# Mutating a minibinder against D,D-heptose 1,7-bisphosphate phosphatase

The target was D,D-heptose 1,7-bisphosphate phosphatase from Alphaproteobacteria.

Target sequence: MKLALLDRDGVVVVNRPTNLKKPADIALLPGVAEGIARLNDAGVTVAICTNQPEVARGAMTTAELQIVHAALLARLKEDGAVVDRVFCCTSAAKCPRRKPAGGMLREALAHYGALAHRTPFVGDQLDDLRAAFHAGCRRVLVKTGLGTKALAAGIPDYLSPVAVYDDLAAAALDLLAGYSSGE

Starting binder: SEKELELFKEFMEVEVKHLLKRIEEARKQIGDPGKFERTKEKMVRNHRKAMKDLVEDFEEEQQ

In silico complex, binder last:
């Protein structure tokens, strides 16, 4: 495992009804910094892949989003966790990059030269699992954010296998154990 | 909109290309012709289910 991809909302930060619009709105979910730091210590590059349609909808500017993402990466770094890059789709419309399409994940894979089938995408929604499927990534669902709702609604069988964890810290620990055992 | 339709068509074409690539890799890795055919059938079936979900999402957005 050379690369791990994470959704932002409900995986790294608490989901906000009004979306994360300024640095003061940043609230890390419990154990996130620990989980990312474990991946870092194992030599795994961590990146975020996120849909942010609020830019296209005029609810925030590209500059505001950049400030939020810089502050998020700095806040994680203060806690010993490194996210290398945020890949973001700001489109409000269906397009090849926007989840549940796989294009943003493929972009991240190409950027790092990572193998899709060895790369988890950790999300909290069905559309995250669908994006992972289309990119050929491993499907990982956390129960934080909207993950419990997604699981209760039912996961389409074509997305199998799907690994399910309570949170990112549990996901990171198990994903690293699998690769250590000669995956 | 017509631009959104063109982007969606491009996405669908890309997904077909990725499916064909995965089938080709499976042909190289699976020596048993029967097992290969069953694997290919599963890949195609799963692709159709995934694309049906995407088409339904796109149609809902156009309403």
């Amino acid at each position: 495992m050379k690369l791990a991809l994470l959704d932002r909302d409900g995986v790294v930060v608490v989901n906000r009804p009004t979306n994360l619009k300024k640095p003061a709105d940043i609230a890390l979910l419990p154990g996130v910094a620990e989980g990312i730091a474990r991946l870092n210590d194992a030599g795994v590059t961590v990146a975020i892949c996120t849909n942010q349609p609020e830019v296209a909808r005029g609810a925030m500017t590209t500059a505001e989003l950049q400030i939020v993402h810089a502050a998020l990466l700095a806040r994680l770094k203060e806690d010993g966790a490194v996210v290398d890059r945020v890949f973001c789709c700001t489109s409000a419309a269906k397009c090849p990059r926007r989840k549940p399409a796989g294009g943003m994940l493929r972009e991240a894979l190409a950027h790092y030269g990572a193998l899709a089938h060895r790369t988890p995408f950790v999300g909290d929604q069905l559309d995250d699992l669908r994006a992972a499927f289309h990119a050929g990534c491993r499907r990982v669902l956390v129960k934080t954010g909207l993950g419990t709702k997604a699981l209760a609604a039912g996961i389409p069988d074509y997305l199998s296998p799907v690994a399910v964890y309570d949170d990112l810290a549990a996901a990171a620990l198990d994903l690293l154990a699998g690769y250590s055992s000669g995956e | 909109s017509e631009k959104e339709l063109e982007l969606f068509k491009e996405f669908m074409e890309v997904e077909v290309k990725h499916l064909l690539k995965r089938i080709e890799e499976a042909r190289k890795q699976i020596g048993d012709p029967g097992k290969f055919e069953r694997t290919k059938e599963k890949m195609v079936r799963n692709h159709r289910k995934a694309m049906k979900d995407l088409v339904e999402d796109f149609e809902e957005e156009q309403q």

All structures and binding effects were predicted from modelled interfaces, not measured.

## The binder's two helices

Round 1 mutated the starting binder, which had no reliable pose or contacts: glutamate 15 to arginine in helix 1, and phenylalanine 58 to tyrosine and glutamate 61 to glutamine in helix 2. Predicted binding was weaker. The pose stayed uncertain, leaving no structural explanation.

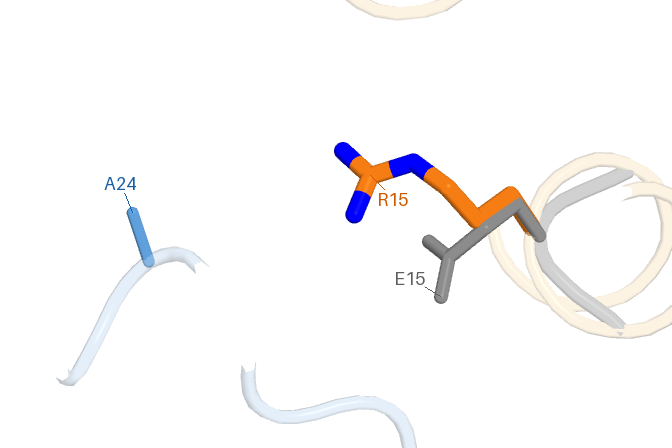
Glutamate 15 to arginine near target Ala24, with the old binder overlaid on the new pose (old side chain gray, new orange, target blue). Only one of the repeated predictions is pictured each time, with dashes for its possible hydrogen bonds; some don't hold up in repeat predictions, and the text doesn't count them.

Round 2 changed arginine 22 to tyrosine in helix 1, again without known contacts. Predicted binding was essentially unchanged, and the starting design remained the template.

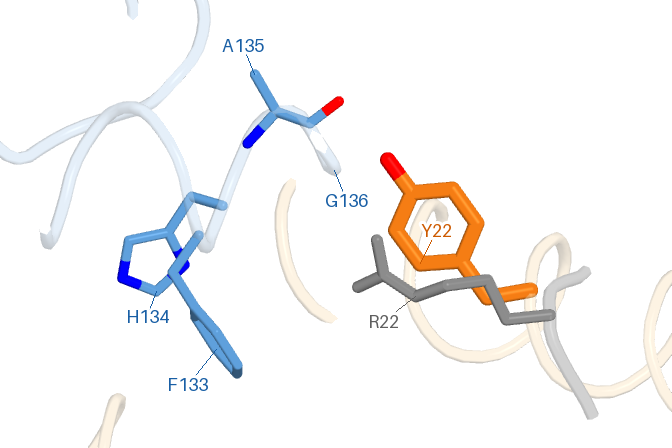
Arginine 22 to tyrosine, with target Phe133, His134, Ala135 and Gly136.

Round 3 mutated helix 2 of this unplaced binder: alanine 50 to asparagine, aspartate 53 to phenylalanine and glutamate 61 to tyrosine. The variant was a poorer predicted binder, with no dependable pose to show why.

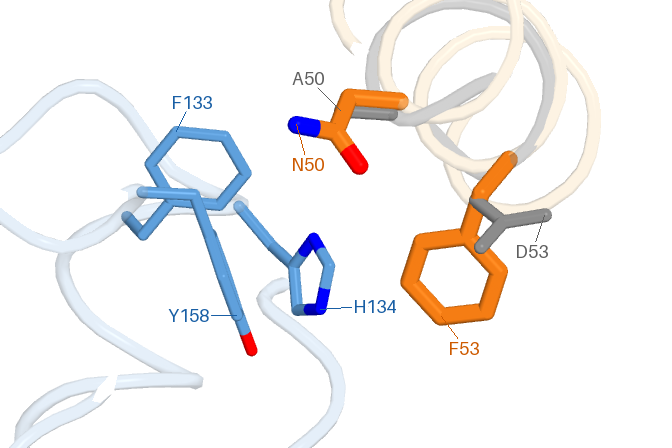
Alanine 50 to asparagine and aspartate 53 to phenylalanine near target Phe133, His134 and Tyr158, with the old binder overlaid on the new pose.

Round 4 replaced a positive residue on each helix, neither with known partners: arginine 22 to methionine and lysine 49 to alanine. Predicted binding was stronger, and the variant became the template. A credible pose emerged, with Ala49 against target Tyr158 and Met22 making no consistent contact. A methyl group may suit that ring better than a long charged chain, although the mutations were not separated.

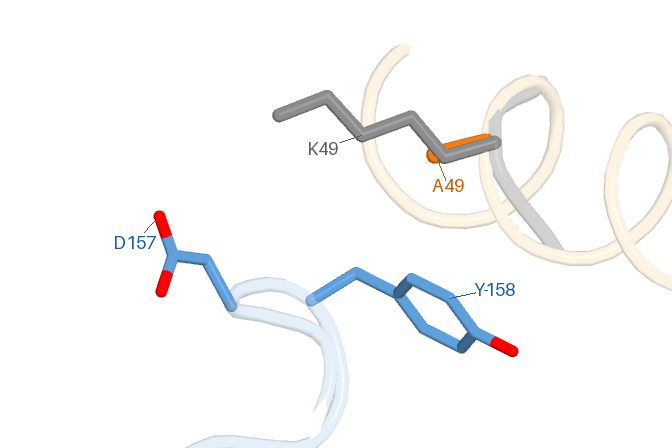
Lysine 49 to alanine, with target Asp157 and Tyr158.

## Helix 2 and the target's charged residues

Round 5 changed aspartate 57 to serine and glutamate 61 to asparagine. Asp57 had formed a salt bridge with target Arg130, close to the like charge of target Asp127, and Glu61 had paired with target Lys94. The mutations were computed to be strongly unfavorable. The pose became unreliable, plausibly because neutral side chains could not replace those ion pairs.

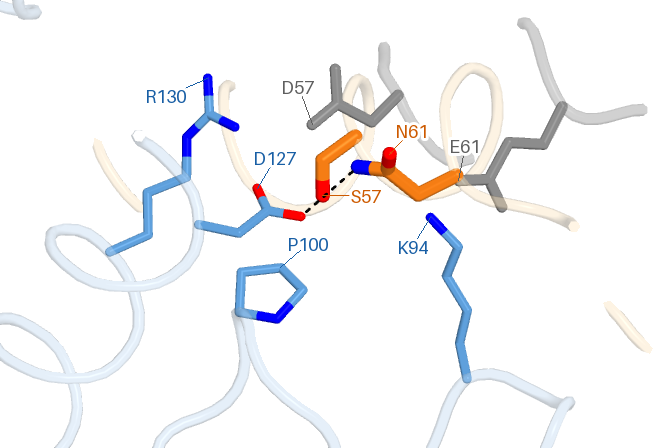
Aspartate 57 to serine and glutamate 61 to asparagine, with target Lys94, Asp127 and Arg130.

Round 6 mutated leucine 54 to aspartate, replacing a side chain that lay against target Pro100. The result was a far better predicted binder and the new template. Asp54 made a salt bridge to target Arg130 and a hydrogen bond to target His134, while the binder's Asp53 and Glu15 gave up their respective bonds to those residues. This polar site apparently suited a carboxylate better than a hydrocarbon.

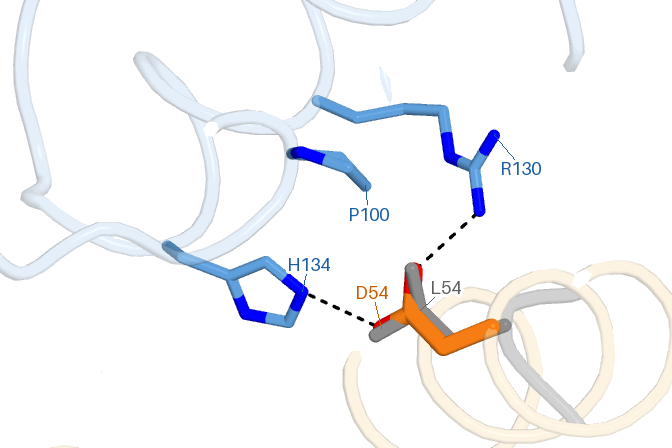
Leucine 54 to aspartate, with target Pro100, Arg130 and His134.

## Helix 1 along the target's Cys95 loop

Round 7 changed leucine 7 to arginine, where leucine had rested on target Cys95. Predicted binding was much weaker. Arg7 only grazed target Lys94, and binder His18 lost its hydrogen bond to target Arg106. Trading nonpolar packing for a positive charge beside a lysine probably unsettled the helix.

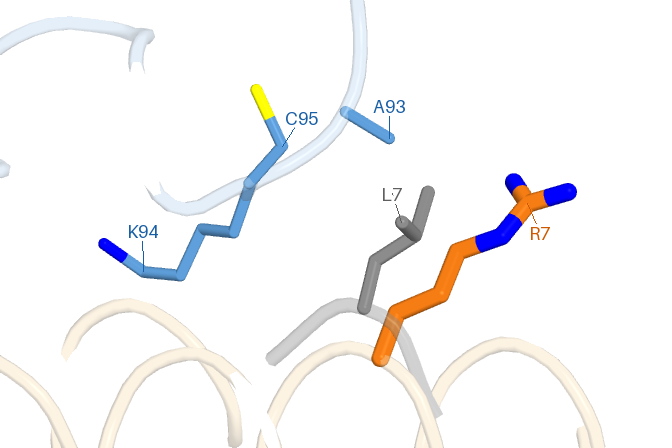
Leucine 7 to arginine, with target Ala93, Lys94 and Cys95.

Round 8 combined phenylalanine 11 to methionine, histidine 18 to phenylalanine and leucine 19 to phenylalanine. Phe11 had touched target Cys95, Pro96 and Ala101, His18 had packed and hydrogen-bonded with target Arg106, and Leu19 had no regular partner. The set was computed to be favorable and entered the template. Met11 kept the same neighbors, Phe18 lay on Arg106 without the hydrogen bond, and Phe19 made no lasting contact. Methionine's flexibility or an aromatic ring against arginine may have helped, but no mutation was isolated.

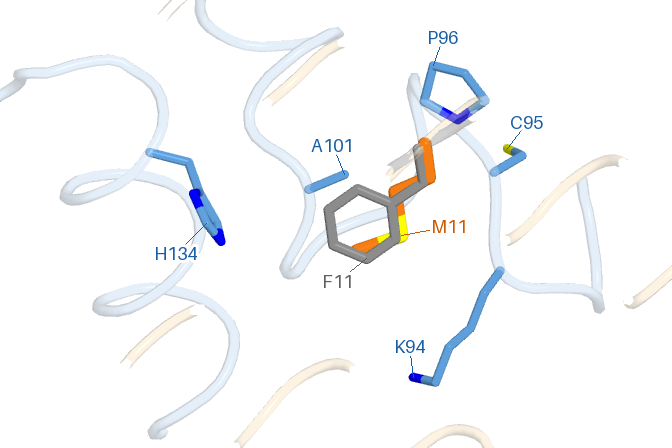
Phenylalanine 11 to methionine, with target Cys95, Pro96 and Ala101.

## Around the target's His134 and Lys94

Round 9 lengthened the partner of target Arg130 and His134 by mutating aspartate 54 to glutamate. Predicted binding was weaker. Glu54 kept the His134 hydrogen bond and leaned on target Pro100, but ceded the Arg130 salt bridge to binder Asp53. With the charge unchanged, side-chain length seemed to matter.

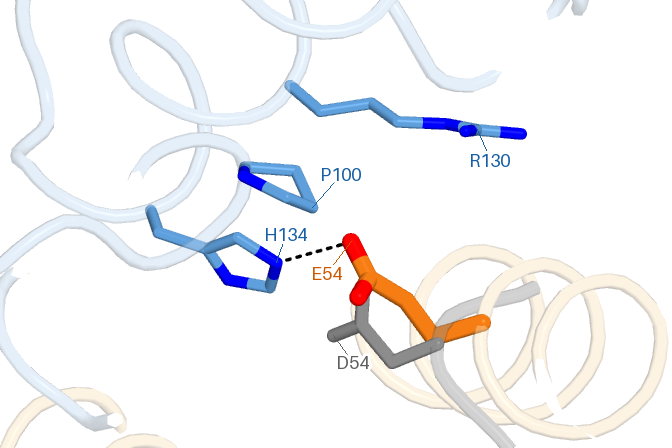
Aspartate 54 to glutamate, with target Pro100, Arg130 and His134.

Round 10 introduced glutamate 15 to phenylalanine, phenylalanine 18 to alanine and aspartate 57 to lysine. On the target, Glu15 had hydrogen-bonded to the Gly102 backbone, paired with Arg106 and touched His134; Phe18 had covered Arg106, and Asp57 had paired with Arg130. This was a much poorer predicted binder. Phe15 packed on target Ala101 and His134, Ala18 scarcely reached His134, and Lys57 lay against Arg130, which now paired with binder Asp53. Binder Met11 slipped from target Pro96 toward Lys94. Lost polar bonds, lost packing and charge repulsion could all have contributed.

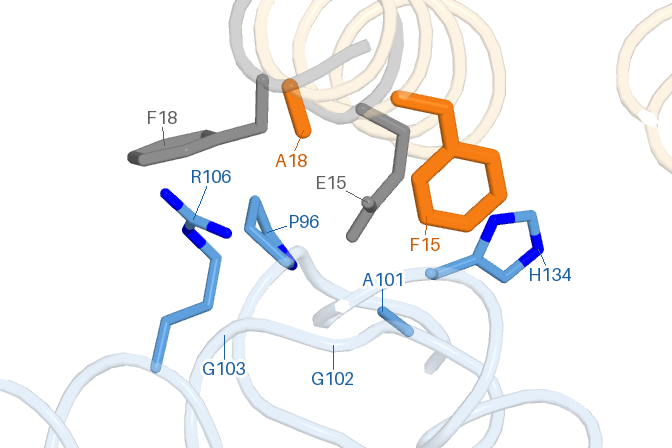
Glutamate 15 to phenylalanine and phenylalanine 18 to alanine, with target Gly102, Arg106 and His134.

Round 11 changed leucine 7 to methionine, glutamate 15 to phenylalanine and phenylalanine 58 to methionine. Leu7 had lightly touched the target's Ala93 to Pro96 stretch, Glu15 had bonded to target Gly102 and Arg106, and Phe58 had rested on target Lys94. Predicted binding was far weaker. No trustworthy pose remained, and losing the Glu15 carboxylate was one possible cause.

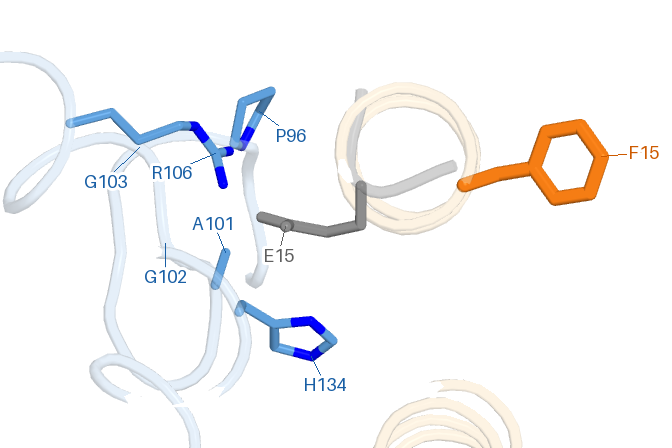
Glutamate 15 to phenylalanine near target Gly102, Arg106 and His134, with the variant overlaid on the earlier pose.

Round 12 revisited those same template contacts with leucine 7 to tyrosine, glutamate 15 to isoleucine and phenylalanine 58 to leucine. The combination was computed to be highly unfavorable, and the binder again could not be placed. Isoleucine, like phenylalanine, could not supply glutamate's polar bonds, though the other mutations may have shared the blame.

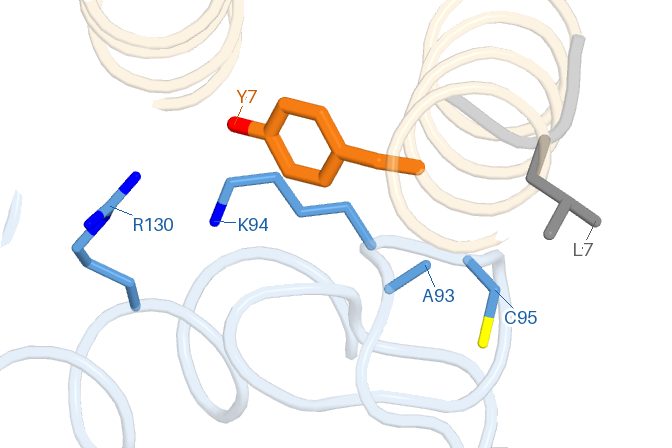
Leucine 7 to tyrosine near target Ala93, Lys94 and Cys95, with the variant overlaid on the earlier pose.

## The target's Tyr158 and Arg106

Round 13 enlarged three side chains: leucine 7 to tryptophan beside the target's Cys95 loop, alanine 49 to leucine on target Tyr158, and aspartate 54 to tyrosine at target Arg130 and His134. Predicted binding was much weaker. Trp7 packed on Cys95 and Leu49 on Tyr158, while Tyr54 hydrogen-bonded to His134 and the target backbone at Pro100 and Ala101. These contacts apparently could not offset the added bulk or the loss of the Asp54 salt bridge and of binder Phe58's packing on target Lys94.

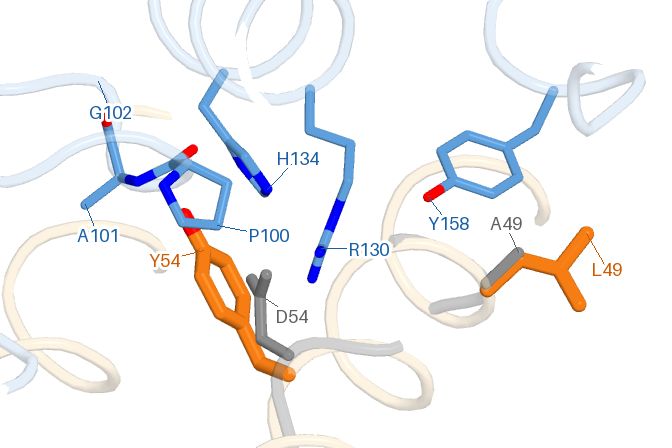
Aspartate 54 to tyrosine and alanine 49 to leucine, with target Pro100, Arg130, His134 and Tyr158.

Round 14 changed glutamate 4 to aspartate and asparagine 46 to arginine. Glu4 had brushed target Ala93, and Asn46 had lain against target Phe133 and Tyr158. Predicted binding hardly moved, so the template stayed. Asp4 remained marginal, while Arg46 kept the packing and added hydrogen bonds to the target backbone at Tyr158 and Ser160. Repulsion from nearby target Arg139 may have cancelled any gain.

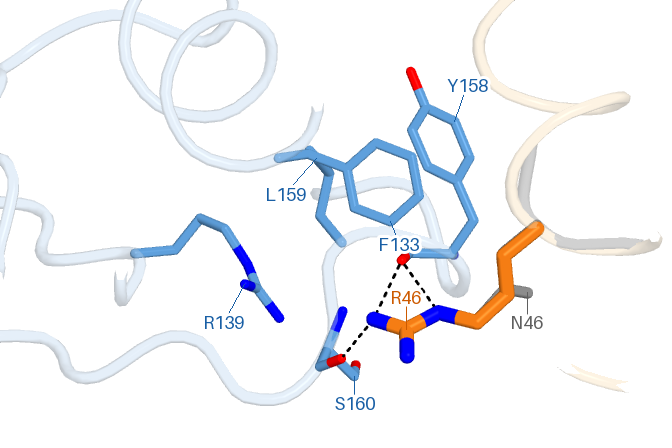
Asparagine 46 to arginine, with target Phe133, Arg139, Tyr158 and Ser160.

Round 15 combined glutamate 10 to proline, phenylalanine 18 to glutamine and alanine 49 to glycine, at positions touching target Pro96, Arg106 and Tyr158, respectively. The variant was a far poorer predicted binder. Gln18 still lay on Arg106 and binder Met22 reached target Ala135, but Pro10 and Gly49 kept only faint contact. Proline and glycine both tend to destabilize helices, which may have compounded the thinner packing.

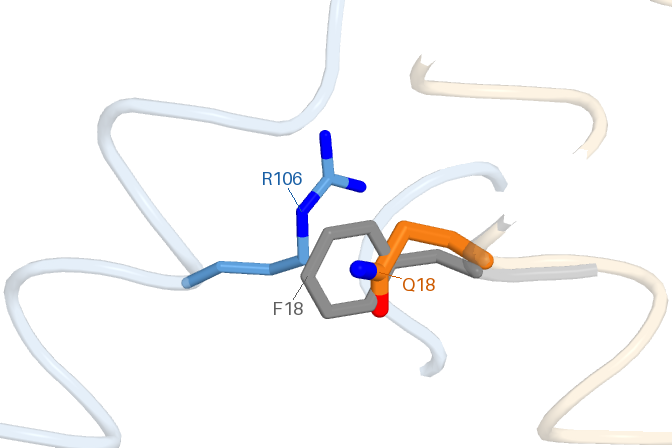
Phenylalanine 18 to glutamine, with target Arg106.

Round 16 mutated methionine 22 to tyrosine, where methionine had skimmed target Phe133, His134 and Gly136. This was computed to be very unfavorable. The pose shifted, leaving Tyr22 in slight contact with target Arg106 and Ala135. The rigid ring may not have fitted this pose, whereas in round 2 it had no settled pose to disturb.

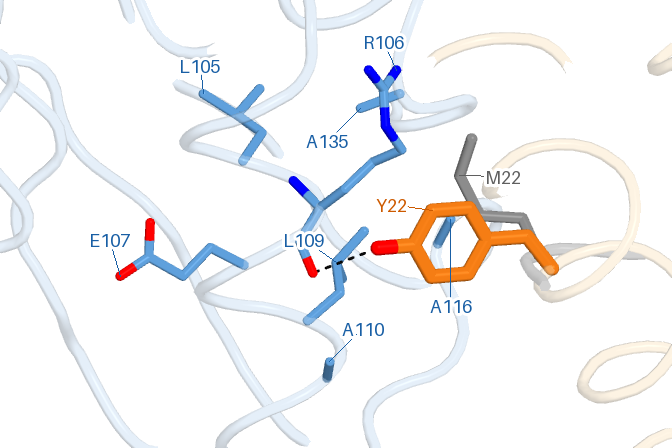
Methionine 22 to tyrosine near target Arg106 and Ala135, with the old binder overlaid on the new pose.

## What the target wanted

The best design was the round 8 template, a far better predicted binder than the start, with a confidently modelled interface. It carried Met11, Phe18, Phe19, Met22, Ala49 and Asp54.

Final binder: SEKELELFKEMMEVEVKFFLKMIEEARKQIGDPGKFERTKEKMVRNHRAAMKDDVEDFEEEQQ

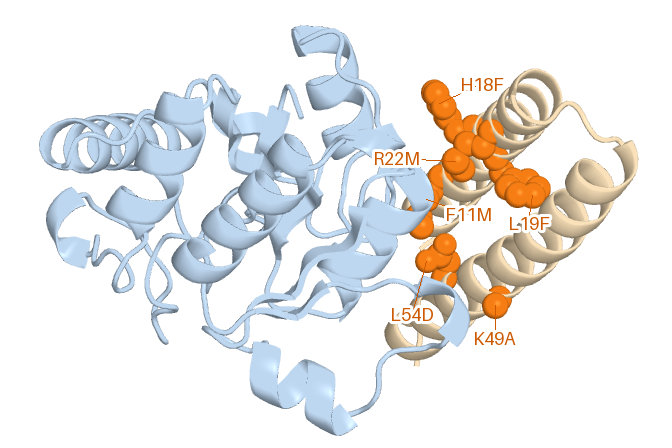
The final complex, with the target pale blue, the binder pale orange and mutated side chains as orange spheres.

The predictions favored binder carboxylates facing the target's positive residues: Glu15 at Arg106, Asp54 and Asp57 at Arg130, and Glu61 at Lys94. Only position 54 was tested alone, and there the short aspartate outperformed both leucine and glutamate.

Around these charges, the favored design used nonpolar packing: Leu7, Met11 and Val14 along the target's Cys95 loop, Phe8 and Phe58 on its Lys94, and Phe18 on its Arg106. Small Ala49 and Ala50 met target Tyr158, with binder Asn46 alongside and Asp53 hydrogen-bonding to it.

The predictions argued against arginine at binder position 7 and tyrosine in place of Met22. On the less direct evidence of combined mutations, they also disfavored removing the interface carboxylates, adding bulk at 7, 49 and 54 together, and putting proline or glycine into the helices.